The binder covered a patch of strands, loops and one helix on thiamine diphosphokinase from Eubacteriales, where a tryptophan and several small nonpolar side chains lay among acidic residues.

Target sequence: MKKCLVVTGGSIDISFVKDFLQNRRYDWIVAVDAGLEILSHLHIVPDEVVGDLDSVDPLVLREYKDNPSVAFEIHKPEKDETDTELALLTAAKCGYNSVDLLGALGGRMDHAISNIQLLYQFYKQGMDVSIYDAQNRLYLLGSGKVFRKSEIYGRYISFMPLTEVVEGLTLKGFKYPLNRRRIVLGTSLCISNELNGEEGIMEVEKGVLICVEAHD

Starting sequence of the 70-residue minibinder: MSEILKSRLRRLQALKESFQAKSGSEIAELTDDDEIKAVLENAGDNPELIAIRDRILKVMDQIRRIKENE

Backbone model:
């Protein structure tokens, strides 16, 4: 399995990150911008640091600059991409199958919305990206999925269109079931659903959804 | 040559030079993957050399995949 961790610079609870990483293993670890400071607090050595070195505490930079295991990558891409986008593009080109992305939701909402929308580029390329924080796992779905109570990140499961239209949304085994429903961008039909028992089935015929598994 | 490939090649070279400096094994001039892997066996049980070796192997795999995708 080729799995990458990306920690970007949005606000995130350090104790959550510590607990989240306790039982997870990654083949490649990328710090983006201030995300390096989170890894420093946890004494985690990233494989790569992407972004503006001027935005990172000089003491933290000194810790890693002399480590030959850490690559510092500051370069202009073919397009005017953000540093988080560059990290994800690199992961895709290097053949990573999935990415866990931390620090993408905290702070400025324009960054959070941009990071959520950015997932579509990688969904189209077949790289699975999940954004996590203490309450949320956010990812994209364009095909069927089985949800199991033992595996969900939180009891509330929400589906929101990312594409203008989603066709044939079916939810079986959910508290609020649906049968081949058409959903248009800008509605709140499928917010805060829950599994009715141990298992729920989602099917979709056309379009892409944002799925959020959340808890209070 | 793509910018990411250039970046990974530069990183591989820096890692090979670090391994050579710490191990004394001549690896910095090698370009053949099998020859590089053979020299990396000289890491033995040295934790510092093992860490560099593992990084080299990962970057070599990244380079291979980038070339396959271009």
């Amino acid at each position: 399995m080729k799995k990458c961790l990306v920690v970007t610079g949005g606000s995130i609870d350090i104790s959550f990150v510590k607990d989240f990483l306790q039982n997870r293993r990654y083949d490649w670890i990328v710090a983006v911008d201030a995300g390096l400071e989170i890894l420093s607090h946890l004494h985690i050595v990233p494989d790569e640091v992407v972004g503006d070195l001027d935005s990172v505490d000089p003491l933290v930079l000194r810790e890693y600059k002399d480590n030959p295991s850490v690559a510092f990558e500051i370069h202009k891409p073919e397009k005017d991409e953000t540093d988080t986008e560059l990290a994800l593009l690199t992961a895709a080109k290097c053949g990573y199958n999935s990415v866990d992305l931390l620090g993408a939701l905290g702070g400025r909402m324009d960054h959070a919305i941009s990071n959520i929308q950015l997932l579509y580029q990688f969904y189209k390329q077949g790289m699975d990206v999940s954004i996590y924080d203490a309450q949320n796992r956010l990812y994209l779905l364009g095909s069927g999925k089985v949800f199991r109570k033992s595996e969900i990140y939180g009891r509330y499961i929400s589906f929101m269109p990312l594409t203008e239209v989603v066709e044939g949304l079916t939810l079986k085994g959910f508290k609020y079931p649906l049968n081949r429903r058409r959903i248009v961008l800008g509605t709140s039909l499928c917010i805060s659903n829950e599994l009715n028992g141990e298992e729920g089935i989602m099917e979709v015929e056309k379009g892409v959804l944002i799925c959020v598994e959340a808890h209070d | 040559m793509s910018e990411i490939l250039k970046s990974r090649l530069r990183r591989l070279q820096a890692l090979k030079e670090s391994f050579q400096a710490k191990s004394g094994s001549e690896i910095a001039e090698l370009t053949d993957d099998d020859e590089i892997k053979a020299v990396l066996e000289n890491a033995g049980d040295n934790p510092e050399l093992i860490a560099i070796r593992d990084r080299i192997l990962k970057v070599m795999d990244q380079i291979r995949r980038i070339k396959e995708n271009e």

Binder helix 1 faced the target's strand residues E48, A71 and E73, while helix 3 ran from target D47 across W28 to C94. All structures and outcomes here were predicted by a model, and experiments might tell a different story. Each mutant was compared with the template, the best design up to that point.

## Mutant 1: Q62->N

The edit Q62->N in helix 3 made the design less likely to bind, by the model. Glutamine had rested against target W28 and C94 and hydrogen-bonded to Y96. Asparagine kept the amide but was one carbon shorter, so it may have lacked the reach, although the mutant had no reliable pose to confirm this.

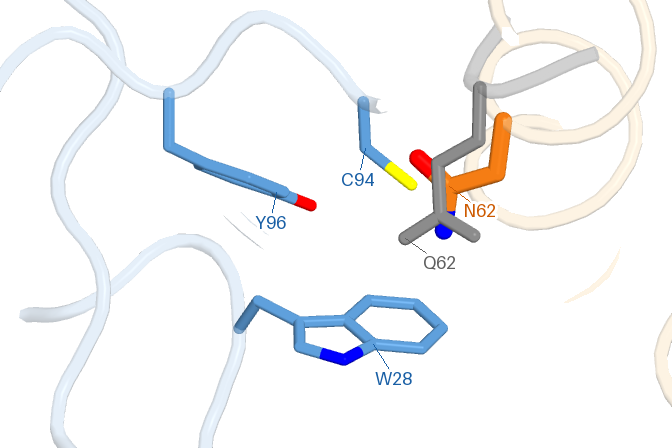
Q62->N, with the old side chain in gray, the new in orange, and target W28, C94 and Y96 in blue. These views use one predicted model apiece and draw its polar contacts as dashes; the text counts only contacts that most of the models share.

## Mutant 2: R8->M

With R8->M in helix 1, predicted binding became far less likely. Arginine had formed salt bridges with target E48 and E73, which neutral methionine could not replace. The model did not place this mutant with confidence, so the lost charge pairing was only a probable cause.

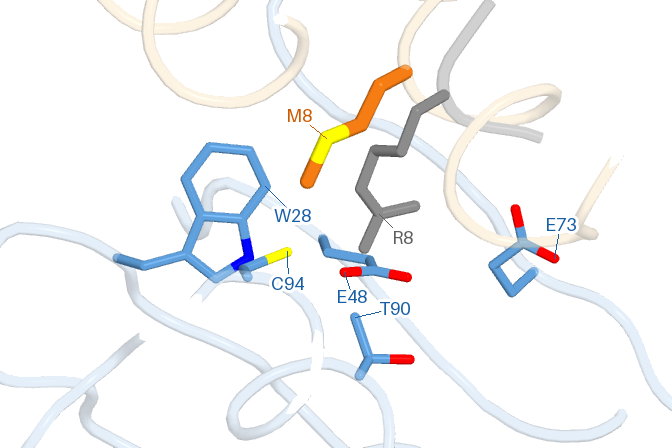
R8->M near target W28, E48 and E73.

## Mutant 3: K58->R

The model rated K58->R, in helix 3, less likely to bind. Lysine had lain against target W28 and donated a hydrogen bond to the backbone of D27. Arginine preserved the charge, so its broader tip may have fitted poorly, but its placement was too uncertain to tell.

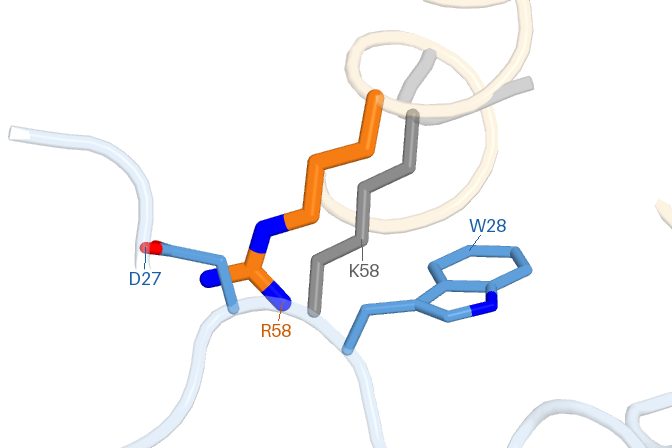
K58->R beside target D27 and W28.

## Mutant 4: R55->W

R55->W, also in helix 3, lowered the modelled likelihood of binding. Arginine had paired with target D47, touched S69 and hydrogen-bonded to the S69 backbone. No dependable pose emerged, but a bulky, uncharged ring was plausibly a poor partner for these polar loop residues.

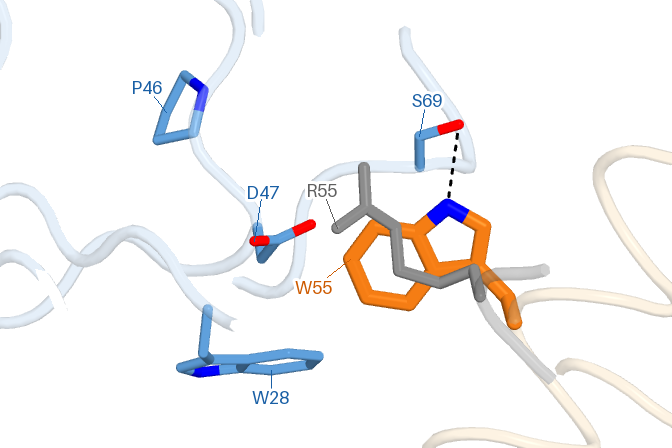
R55->W with target W28, D47 and S69.

## Mutant 5: K58->I

The K58->I mutant was less likely to bind, by the model. Isoleucine's side chain could not supply lysine's hydrogen bond to the target's D27 backbone, and the binder's position was unresolved. Together with the arginine result, this suggested that the site suited a slender chain ending in an amine.

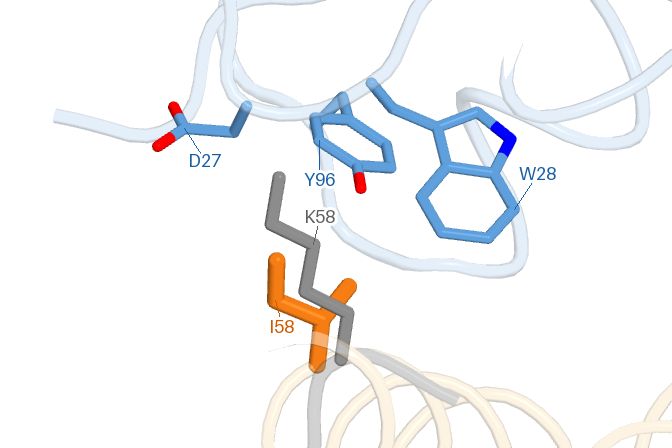
K58->I alongside target D27, W28 and Y96.

## Mutant 6: R55->K

R55->K made the design more likely to bind in the model, and this mutant became the template. Lysine kept the salt bridge to target D47 and the hydrogen bond to the S69 backbone, while its packing moved from S69 to W28. The slimmer side chain apparently laid its carbon stem against the ring without giving up its polar partners.

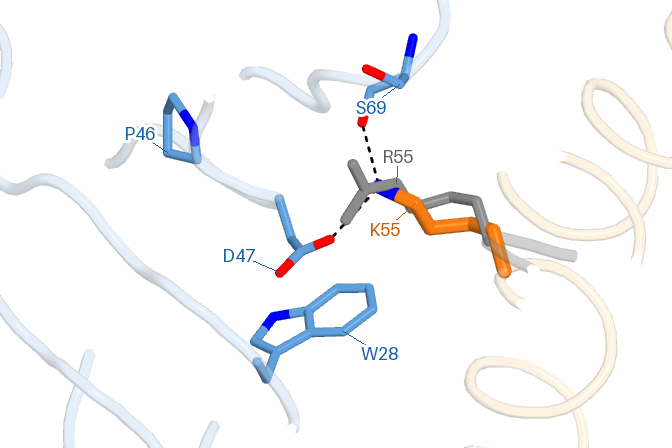
R55->K among target W28, D47 and S69.

## Mutant 7: R11->M

Adding R11->M in helix 1 raised the predicted likelihood of binding, and the edit was carried forward. Arginine had hydrogen-bonded to the target's S69 backbone and touched A71. Methionine gave up that bond, kept A71 and reached target W28, probably a good match for a flexible, nonpolar chain. Elsewhere, binder R8 gained contact with target C94, while binder N69 lost its hydrogen bond to the target's K93 backbone.

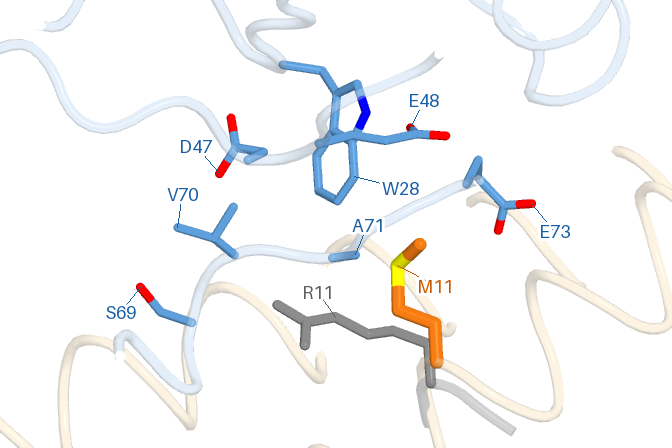
R11->M facing target W28, S69 and A71.

## Mutant 8: K16->E

After the charge reversal K16->E in helix 1, the model found binding far less likely. Neither side chain held a lasting contact with the target, yet the pose shifted, and binder I4, R8 and Q62 lost their packing against target K93, C94 and Y96, respectively. Extra negative charge may have been unwelcome near an acidic surface, but direct contacts did not explain the result.

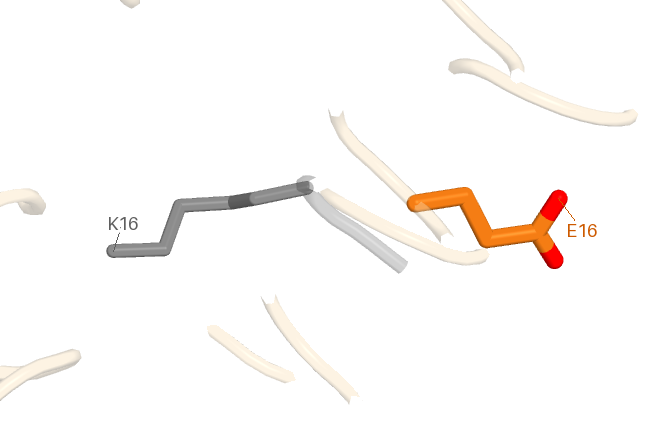
K16->E, with the old binder laid onto the new pose and no target residue near enough to draw.

## Mutant 9: Q62->L

Q62->L left the design about as likely to bind, by the model, and the template kept glutamine. Leucine still lay against target W28, C94 and Y96 but could not hydrogen-bond to Y96, suggesting that filling the space mattered more than that bond. Gains and losses may also have balanced: binder M11 and L15 picked up contacts along the target's P68 to V70 loop, while binder I4, R8 and R65 lost some at target K93 and C94.

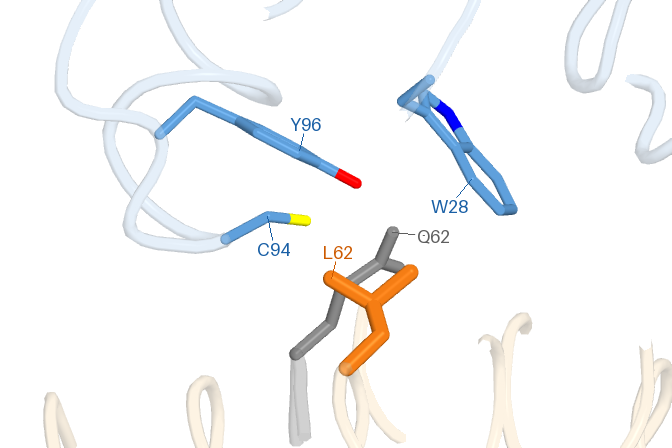
Q62->L next to target W28, C94 and Y96.

## Mutant 10: R8->M

On the template carrying K55 and M11, R8->M was predicted to be less likely to bind. Methionine touched target W28 in place of arginine's salt bridges to E48 and E73 and its contact with C94. Binder S7 also switched its hydrogen bond from target E73 to the F72 backbone. The new packing seemingly did not make up for the missing charge.

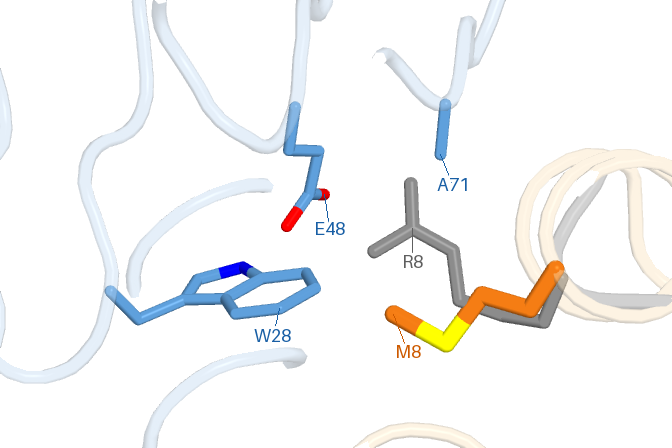
R8->M near target W28, E48 and A71, with the old binder laid onto the new pose.

## Mutant 11: Q62->W

By the model, Q62->W made binding far less likely. Tryptophan stayed against target C94 and Y96 and reached T90, but lost glutamine's contact with W28 and hydrogen bond to Y96. Binder I66 also parted from target K93. Since leucine had been tolerated without the hydrogen bond, excess bulk was the likelier explanation.

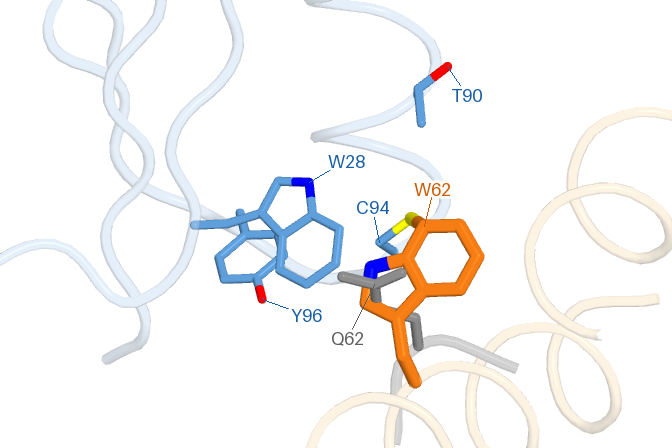
Q62->W with target W28, T90, C94 and Y96.

## Mutant 12: S7->N

The helix 1 edit S7->N gave a mutant that the model judged more likely to bind, and it became the template. Serine had hydrogen-bonded to target E73, whereas asparagine leaned on E73 and bonded to the backbone of F72. Its longer reach probably suited the backbone of that strand. Binder M11 also gained contact with target S69 and V70, and binder N69 regained its bond to the target's K93 backbone, although binder R8 and Q62 lost some packing.

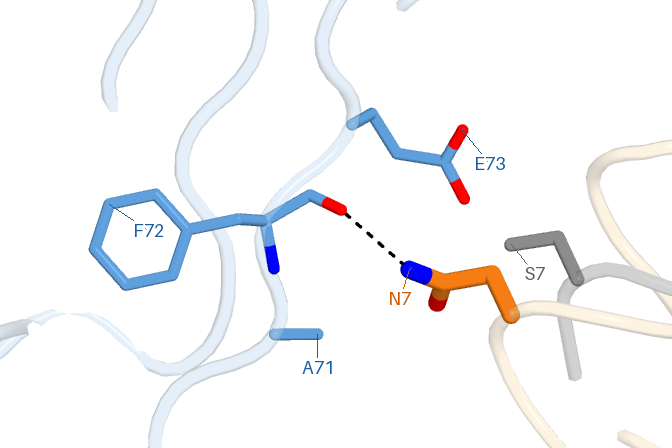
S7->N beside target A71, F72 and E73.

## Mutant 13: R8->S

The computed likelihood of binding fell sharply with R8->S. Short, neutral serine made no persistent contact where arginine had bridged target E48 and E73. Binder N7 also lost its bond to target F72, and binder M11 left target S69 and V70, suggesting that arginine had helped hold its neighbors in place.

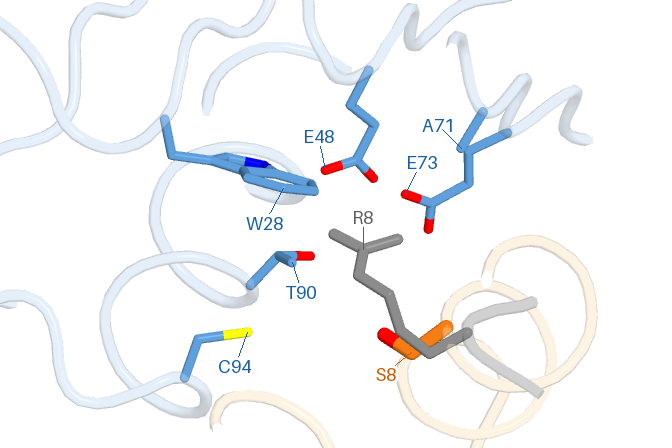
R8->S with target W28, E48, A71 and E73.

## Mutant 14: R8->I

R8->I left the design far less likely to bind, according to the model. Branched, nonpolar isoleucine offered no charge to arginine's partners, target E48 and E73. That fitted the earlier edits here, though there was no trustworthy pose from which to read new contacts.

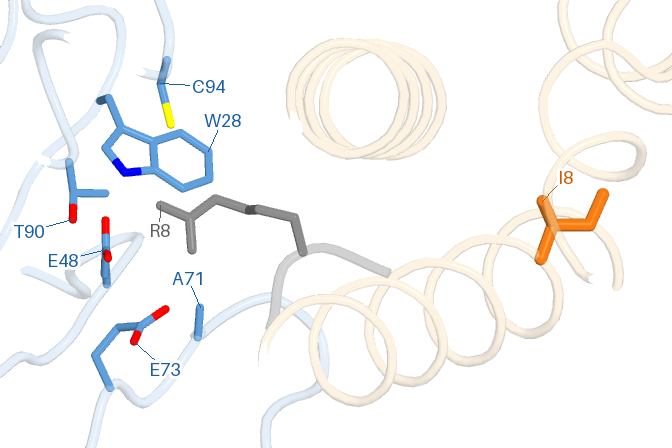
R8->I near target E48 and E73, with the mutant laid onto the template's pose.

## Mutant 15: M11->W

With M11->W, the model considered binding less likely. Tryptophan retained methionine's contacts with target W28, V70 and A71 but not S69. Binder N7 and N69 lost their hydrogen bonds to the target backbone, and binder V59 came away from target W28. The rigid ring may have been too large to let both helices sit closely.

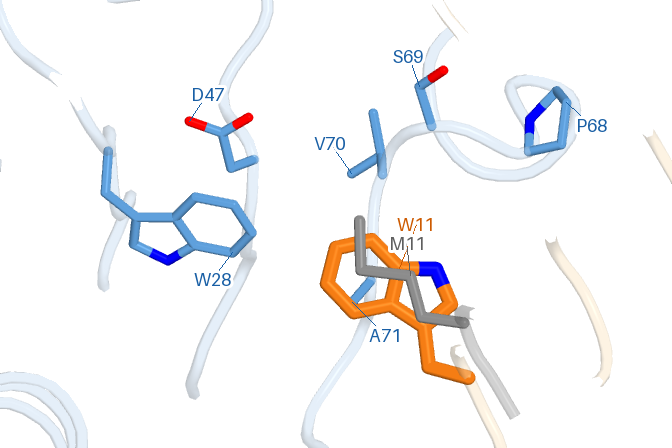
M11->W facing target W28, S69, V70 and A71.

## Mutant 16: R8->L

The R8->L mutant was far less likely to bind, by the model. Leucine settled against target W28, and the salt bridges to E48 and E73 disappeared. Binder K55 lost its own contact with W28. Gains elsewhere, including a salt bridge from binder K58 to target D47, apparently could not compensate.

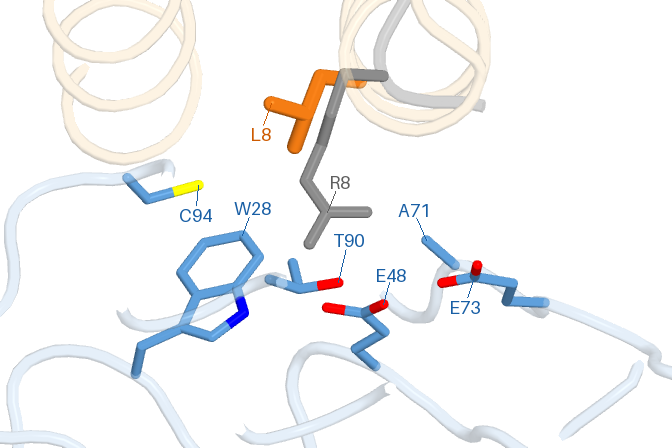
R8->L among target W28, E48 and E73.

## The resulting design

The best design overall was mutant 12, which combined S7->N, R11->M and R55->K. It had a confidently predicted interface and was far more likely to bind than the start, by the model.

Final sequence: MSEILKNRLRMLQALKESFQAKSGSEIAELTDDDEIKAVLENAGDNPELIAIRDKILKVMDQIRRIKENE

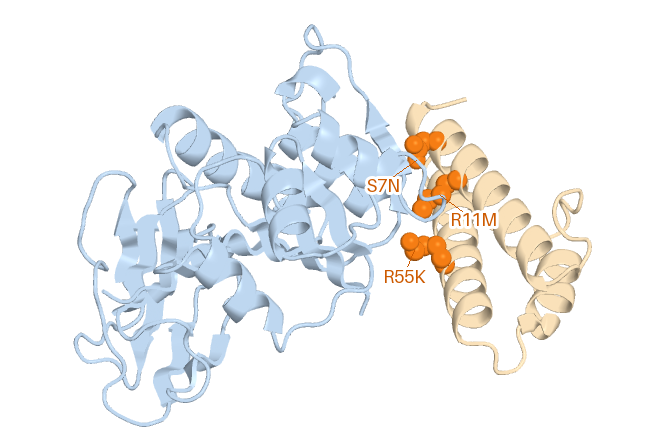
The whole final complex, with the target in pale blue, the binder in pale orange, and side chains that differ from the start as orange spheres.

On binder helix 1, the predictions favored arginine at position 8 to pair with target E48 and E73, asparagine at 7 to bond to the target's F72 backbone, and flexible, nonpolar methionine at 11 against target W28 and A71. On helix 3, they favored lysine at 55 for target D47, S69 and W28, lysine at 58 for the target's D27 backbone, and a medium-sized glutamine or leucine at 62 against target W28, C94 and Y96.

They weighed against uncharged residues at binder position 8, glutamate at 16, arginine or isoleucine at 58, asparagine at 62, and tryptophan at 11, 55 or 62. In the model, this target preferred moderately sized side chains around its W28, flanked by positive charges that reached its acidic residues.